The starting design is a nanobody modelled against a WYL domain-containing protein from Methanosarcinales archaeon ANME-2c ERB4. All structures and binding effects described here are computed, and none is measured.

Target sequence: MNARICDVIRDRKIIRFSYSGGFRKVEPFCHGISTVGNDMLRGWQIDGYSESGKPQGWKLFRVDMIPRLTITDEAFEGRRPGYTPKDSAMTTVYCHV

Starting nanobody, numbered sequentially rather than by an antibody scheme: QVKLEESGGGSVQTGGSLRLTCAASGRTSSLGFMGWFRQAPGKEREFVSGITSNGRPAGYADSVKGRFTISRDNAKNTVDLQMNSLKPEDTAIYYCAAEVVDAGSPRPEDYDYWGQGTQVTVSS

Computed backbone of the complex, before any changes:
Amino acid sequence: MNARICDVIRDRKIIRFSYSGGFRKVEPFCHGISTVGNDMLRGWQIDGYSESGKPQGWKLFRVDMIPRLTITDEAFEGRRPGYTPKDSAMTTVYCHV
Amino acid sequence: QVKLEESGGGSVQTGGSLRLTCAASGRTSSLGFMGWFRQAPGKEREFVSGITSNGRPAGYADSVKGRFTISRDNAKNTVDLQMNSLKPEDTAIYYCAAEVVDAGSPRPEDYDYWGQGTQVTVSS
Repeated sequence: MNARICDVIRDRKIIRFSYSGGFRKVEPFCHGISTVGNDMLRGWQIDGYSESGKPQGWKLFRVDMIPRLTITDEAFEGRRPGYTPKDSAMTTVYCHV
Repeated sequence: QVKLEESGGGSVQTGGSLRLTCAASGRTSSLGFMGWFRQAPGKEREFVSGITSNGRPAGYADSVKGRFTISRDNAKNTVDLQMNSLKPEDTAIYYCAAEVVDAGSPRPEDYDYWGQGTQVTVSS
């Protein structure tokens, strides 16, 4: 469980971080442990790199692959299409929008 | 970029066995969790089984538990699905998929790479 990620989810702050392939700008929605035991972040990416070529939309990030995140002064509404706090990719949800 | 290619599909009678192989090529060092999905006619693509980057099987659909076994050979960049005790309801197109992380998601939209699929048909 990553308390800083839960803080930005609670405070609805947009974050930026370096992640596989380049920088990401993300609205953090849900943090939990995956079905295979890794801590994950479900976020809506608003800008940045995408391996699949879809730079906007839902992404699932492995928290231990986020070396340092930047918390921006920008807030987000906390509403995006298809969001559910019971994320099927997670066996336990620590915190969520 | 990564390419996934499935092989081993075909027709078999009820109770038979098939072994599917997914071969990965290209930048395979970026691959994490790999899995198999299947899509029967008129149905949505569903998660069947998956395996972590270090070869630990994780996740089997309830309908295949005890009958299917997933394995991974990172030296060959392959993932195999051994399917035993096949039933007509296992008839589907089987797709190999890969995440760039080890999340193990059952959601198709969380997977970055997909094969073209291989048909499996199980007759009565």

The binder engages mainly through its CDR3 loop, where the backbone of Asp102, Ala103 and Gly104 hydrogen-bonds to target Asn38, Ser34 and Thr35, respectively. Binder Arg107 and Asp110 form salt bridges with target Asp87 and Arg42. From CDR1 and CDR2, Phe33 and Thr52 rest against target Val36.

## Design 1: positions 101 and 112

Binder Val101 leans on target Arg62, while binder Asp112 only grazes target Glu51 and Ser52. Would you expect V101F+D112P to help the binder engage the target?

Result: Yes, it is predicted to help, and both edits are kept. Phe101 covers target Tyr19, Ser20, Arg62 and Met65 and gains a backbone hydrogen bond to Arg62. Pro112 settles against target Glu51, which binder Val100 no longer touches. Broader packing and one less negative charge near Glu51 could each contribute.

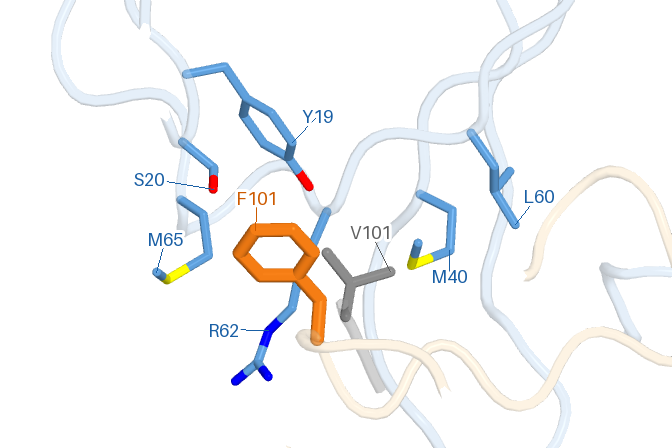
V101F near target Tyr19, Ser20, Arg62 and Met65, with the old side chain gray, the new one orange and target residues blue. In every panel, a dashed line is a polar contact in that particular model; the text follows the consensus of the predictions, so the two can differ.

## Design 2: positions 101 and 107

Binder Phe101 covers the target's Tyr19 patch, and binder Arg107 pairs with target Asp87, close to the like-charged Arg42. If F101D+R107T were the only change to the best design so far, would predicted binding stay the same?

Result: No, it would fall sharply. No reliable pose emerges, perhaps because ring packing and a salt bridge are removed together.

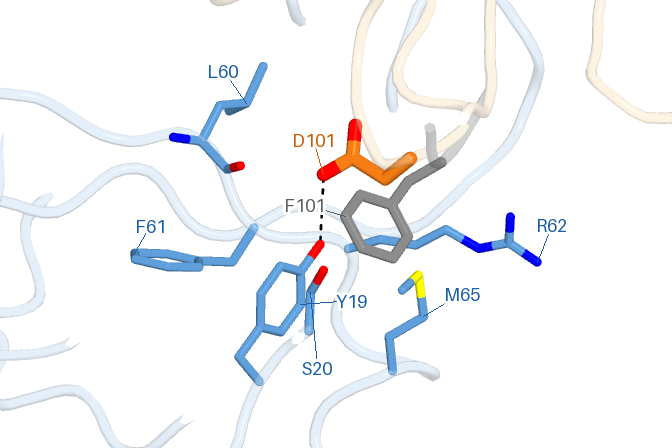
F101D beside target Tyr19, Arg62 and Met65.

## Design 3: positions 56 and 105

Binder Arg56, in CDR2, hydrogen-bonds to the backbone of target Val36, and binder Ser105 brushes target Leu60 and Ala89. True or false: R56L+S105D weakens predicted binding.

Result: True, and greatly, leaving the pose uncertain. Leucine cannot make the side-chain hydrogen bond, and aspartate may be unwelcome beside nonpolar target residues.

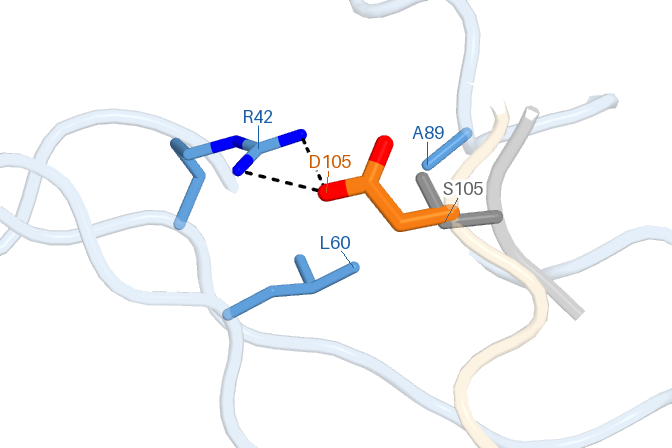
S105D near target Arg42, Leu60 and Ala89.

## Design 4: positions 56 and 113

Binder Arg56 still bonds to target Val36, and binder Tyr113 hydrogen-bonds to target Glu51. What is the expected affinity change for R56N+Y113R?

Result: An increase, and both edits are carried forward. Arg113 forms a salt bridge with target Glu51, and binder Pro112 now also meets target Ser52. Asn56 has no lasting target contact, and binder Phe101 loses its backbone bond. The charge pair may offset these losses, though neither edit is tested alone.

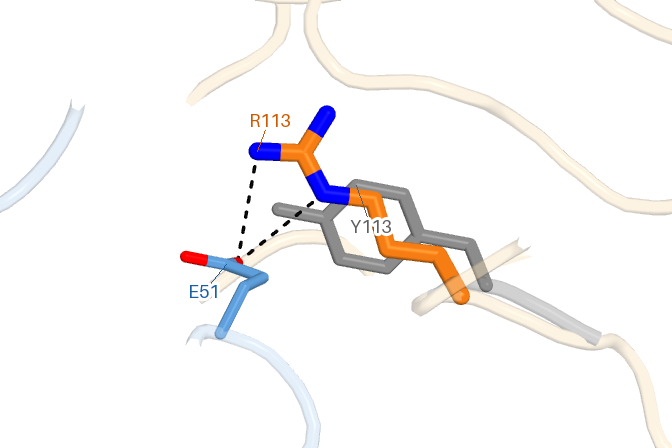
Y113R beside target Glu51.

## Design 5: positions 101 and 107

Binder Phe101 lies against target Tyr19, Ser20, Arg62 and Met65, and binder Arg107 pairs with target Asp87. Should F101I+R107P improve engagement?

Result: No, it is predicted to hinder it badly, and the binder finds no convincing placement. Isoleucine stays hydrophobic, but proline gives up the salt bridge and may distort the loop.

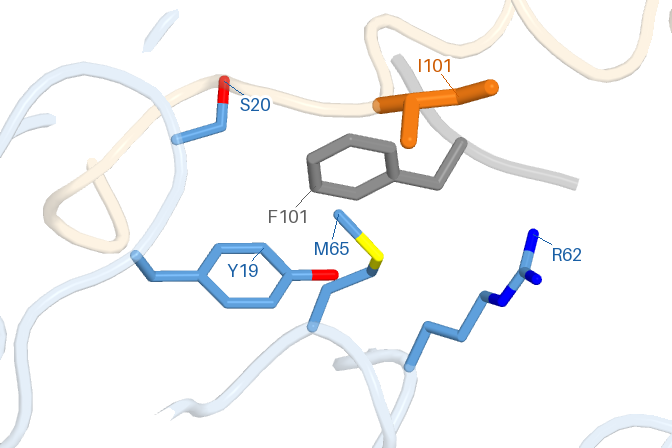
F101I, laid onto the earlier design's pose, near target Tyr19, Ser20, Arg62 and Met65.

## Design 6: positions 52 and 112

Binder Thr52 touches target Val36, and binder Pro112 rests on target Glu51 and Ser52. With T52R+P112Q as the only difference, would modelled binding hold steady?

Result: No, it would drop steeply, with no dependable pose. A long, charged arginine may fit poorly against valine, while glutamine lacks proline's rigidity.

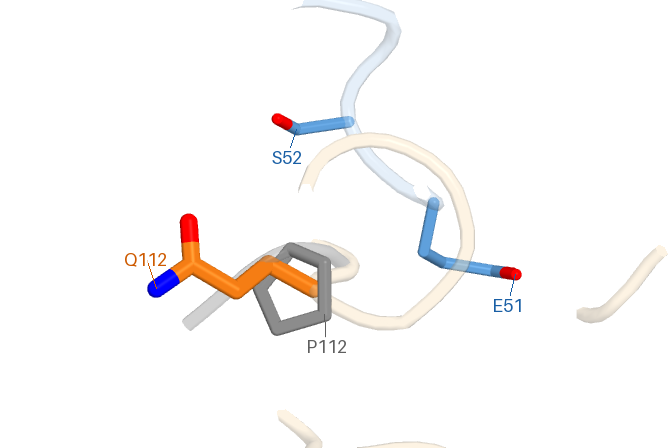
P112Q, laid onto the earlier design's pose, beside target Glu51 and Ser52.

## Design 7: positions 101 and 107

Binder Phe101 spans the target's Tyr19 patch, and binder Arg107 bridges to target Asp87. True or false: F101V+R107Y gives a weaker predicted binder.

Result: True, much weaker. Val101 reaches only target Arg62 and Met65. Tyr107 lies against target Ser88 and hydrogen-bonds to its side chain and backbone, but these contacts apparently cannot make up for the lost salt bridge and reduced packing.

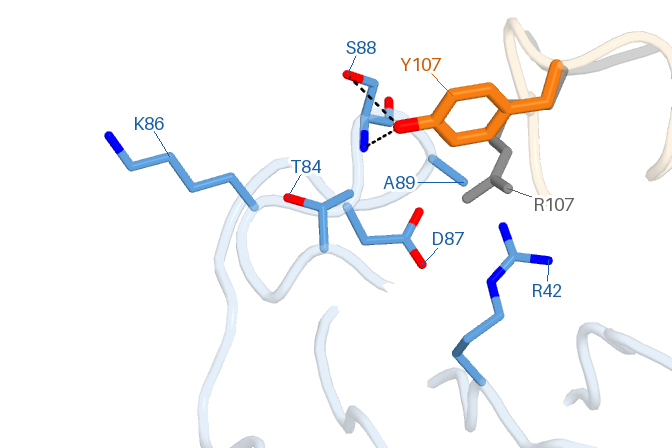
R107Y near target Arg42, Asp87, Ser88 and Ala89.

## Design 8: positions 53 and 112

Binder Ser53 has no consistent target contact, while binder Pro112 meets target Glu51 and Ser52. How is affinity expected to change with S53W+P112D?

Result: It falls a long way. Neither new residue holds a contact with the target. Asp112 gives up proline's packing and may be repelled by target Glu51, while the contacts reveal nothing about Trp53's role.

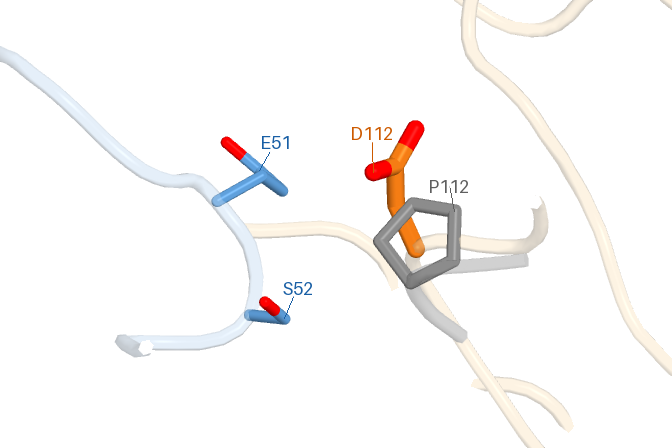
P112D beside target Glu51 and Ser52.

## Design 9: positions 33 and 105

Binder Phe33 presses on target Val36, and binder Ser105 skims target Leu60 and Ala89. Would you expect F33S+S105G to help?

Result: No, predicted binding suffers heavily and the pose is unresolved. Serine probably leaves target Val36 less covered, and glycine may loosen CDR3.

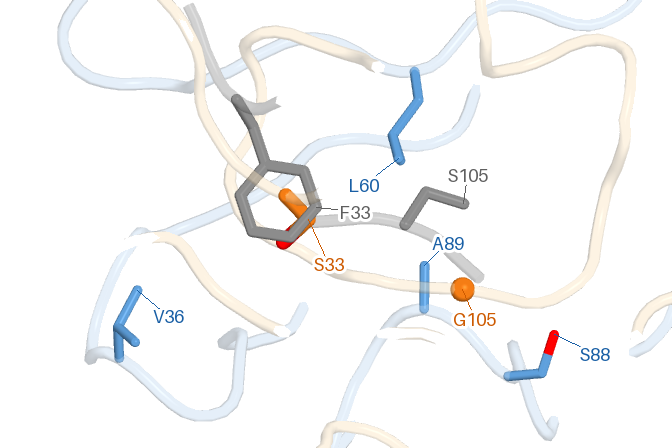
S105G and F33S near target Val36, Leu60, Ser88 and Ala89.

## Design 10: positions 105 and 106

Binder Ser105 lightly touches target Leu60 and Ala89, and binder Pro106 sits against target Ser88 and Ala89. Would S105L+P106I leave predicted binding unchanged?

Result: No, it would decrease greatly, with no trustworthy pose. Both replacements are hydrophobic, but this stretch may depend more on its native shape than on extra bulk.

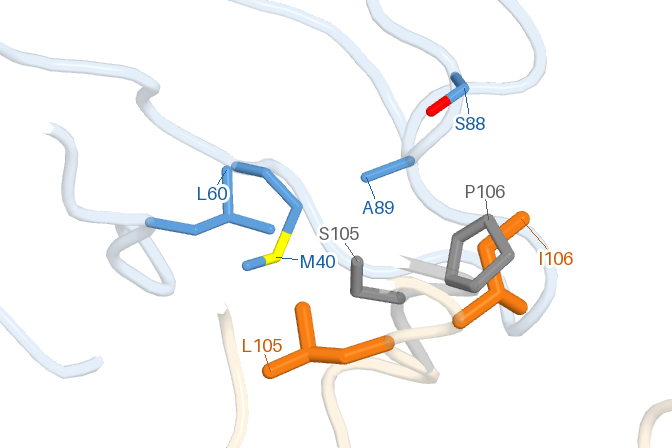
P106I and S105L near target Met40, Leu60, Ser88 and Ala89.

## Design 11: positions 102 and 107

Binder Asp102 makes a backbone hydrogen bond to target Asn38, and binder Arg107 pairs with target Asp87. True or false: D102L+R107Q lowers predicted affinity.

Result: True, by a wide margin, and the binder cannot be placed reliably. Glutamine is polar but neutral, so it cannot form the salt bridge. Leu102 may add to the cost.

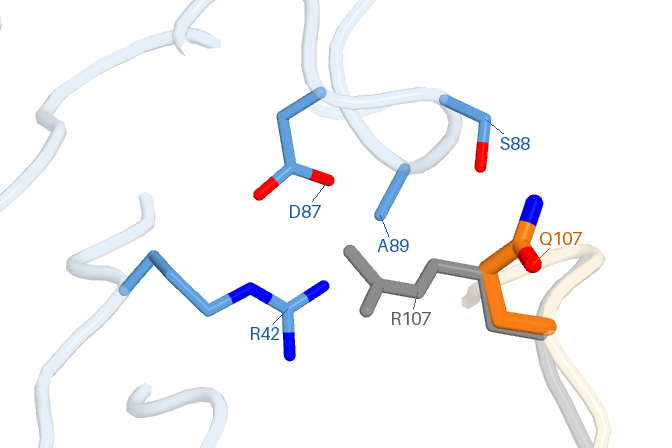
R107Q, laid onto the earlier design's pose, near target Arg42 and Asp87.

## Design 12: positions 102 and 106

Binder Asp102 bonds to target Asn38, and binder Pro106 nestles against target Ser88 and Ala89. What affinity change is expected for D102W+P106D?

Result: A large decrease, with the pose left in doubt. Tryptophan may crowd the hydrogen-bonded stretch, and aspartate replaces a rigid ring with a charge near target Asp87.

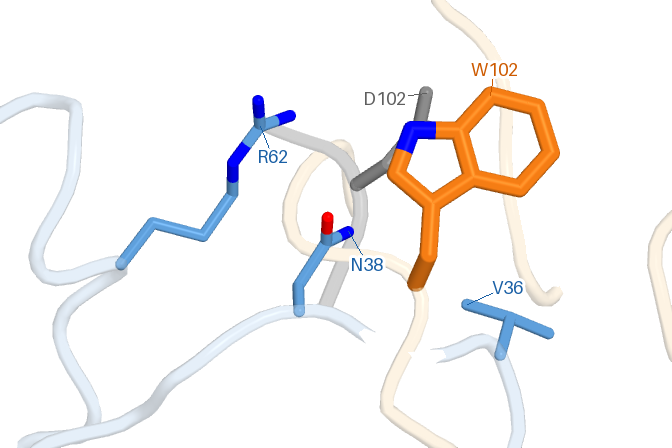
D102W near target Val36, Asn38 and Arg62.

## Design 13: positions 101 and 113

Binder Phe101 contacts target Tyr19, Ser20, Arg62 and Met65, and binder Arg113 forms a salt bridge with target Glu51. Would you expect F101S+R113Y to aid engagement?

Result: Yes, it is predicted to help, and this becomes the best design so far. Ser101 hydrogen-bonds to target Tyr19 and regains the backbone bond to target Arg62. Tyr113 hydrogen-bonds to target Glu51 again, and binder Ala103 now reaches target Leu60. The loop may seat better this way, and evidently neither the ring at 101 nor the charge at 113 is essential.

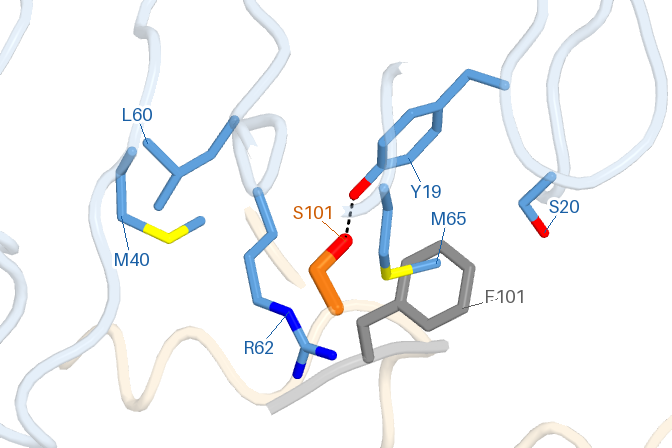
F101S near target Tyr19, Leu60, Arg62 and Met65.

## Design 14: positions 101 and 110

Binder Ser101 bonds to target Tyr19 and Arg62, while binder Asp110 pairs with target Arg42 and touches Leu60. If S101N+D110S were the only difference, would computed binding remain the same?

Result: No, it would be far weaker, and no clear pose is found. Losing the partner for target Arg42 is a plausible cause, although asparagine may also fit less well than serine.

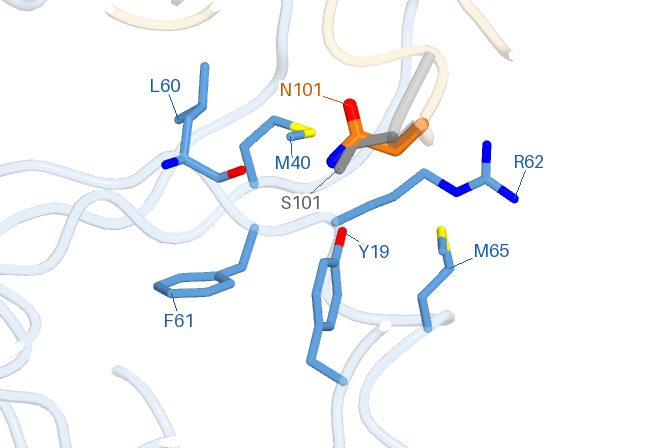
S101N, laid onto the earlier design's pose, near target Tyr19, Met40 and Arg62.

## Design 15: positions 101 and 107

Binder Ser101 hydrogen-bonds to target Tyr19 and Arg62, and binder Arg107 pairs with target Asp87. True or false: S101E+R107Y weakens modelled binding.

Result: True, severely. Glu101 keeps both hydrogen bonds and adds packing with target Tyr19, Met40 and Arg62. Tyr107 bonds to target Ser88 and touches Ala89. However, the Asp87 salt bridge is gone, binder Ala103 leaves target Leu60, and binder Pro112 leaves target Ser52. These losses seem to outweigh the gains.

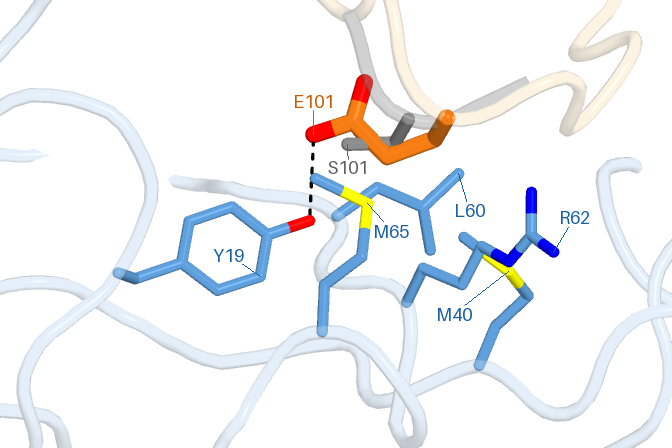
S101E near target Tyr19, Met40 and Arg62.

## Design 16: positions 107 and 110

Binder Arg107 and Asp110 pair with target Asp87 and Arg42, with Arg107 also close to Arg42. What is the expected effect of R107E+D110E on affinity?

Result: A steep decrease, without a credible pose. Glu107 might suit target Arg42 but would probably repel Asp87, and the longer Glu110 may misplace its charge.

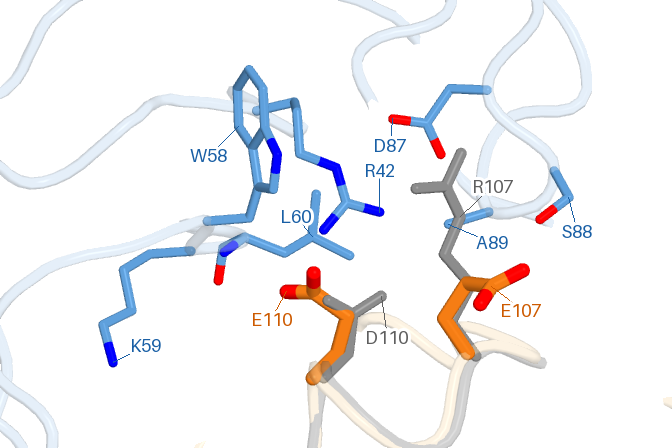
R107E and D110E, laid onto the earlier design's pose, near target Arg42, Leu60 and Asp87.

## Design 17: positions 102 and 112

Binder Asp102 bonds through its backbone to target Asn38, and binder Pro112 lies against target Glu51 and Ser52. Should D102T+P112N help the binder engage?

Result: No, it is predicted to hinder it greatly. Thr102 keeps the Asn38 bond and adds one to target Arg62, and binder Ala103 gains a backbone bond to target Thr35. But Asn112 only grazes target Glu51, and binder Ser101 loses its backbone bond to Arg62. Losing proline's packing and rigidity may contribute.

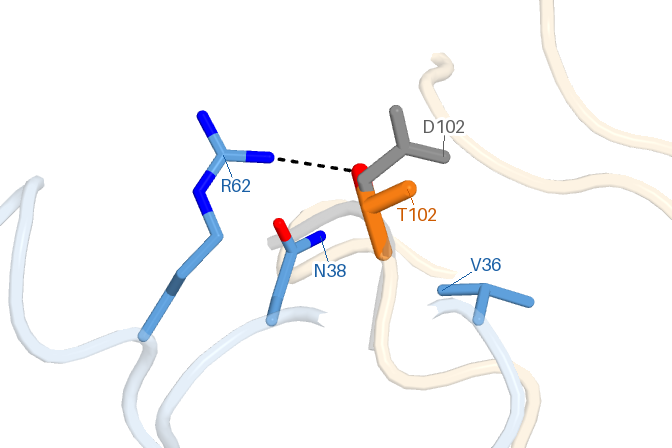
D102T near target Val36, Asn38 and Arg62.

## What this target wants

The best design overall is design 13, which differs from the start by R56N+V101S+D112P. It is predicted to bind far better, with a confidently modelled interface.

Final sequence: QVKLEESGGGSVQTGGSLRLTCAASGRTSSLGFMGWFRQAPGKEREFVSGITSNGNPAGYADSVKGRFTISRDNAKNTVDLQMNSLKPEDTAIYYCAAEVSDAGSPRPEDYPYWGQGTQVTVSS

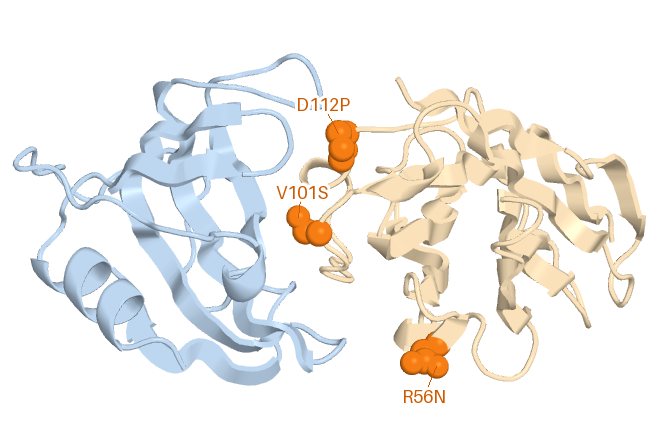
The final complex, with the target pale blue, the binder pale orange and side chains that differ from the start as orange spheres.

Because every design pairs its edits, the preferences at single positions are inferences. The predictions favor a CDR3 whose backbone at 102 to 104 bonds to target Asn38, Ser34 and Thr35, with a small Ala103 against target Met40 and Leu60. They also favor two charge pairs, binder Arg107 with target Asp87 and binder Asp110 with target Arg42. Every design replacing either binder residue fares much worse, even though Arg107 sits near a like charge.

Packing is best served by binder Phe33 and Thr52 at target Val36, Pro106 at target Ser88 and Ala89, and Pro112 at target Glu51 and Ser52. Binder position 101 allows more variety: phenylalanine packs against target Tyr19, while the best design uses a small serine to hydrogen-bond with it. At binder 113, tyrosine or arginine can serve target Glu51, and binder 56 needs no lasting contact.

The predictions argue against removing either salt bridge, replacing either of those prolines, or changing binder Asp102 or Ser105. New contacts elsewhere do not rescue any design that makes those changes.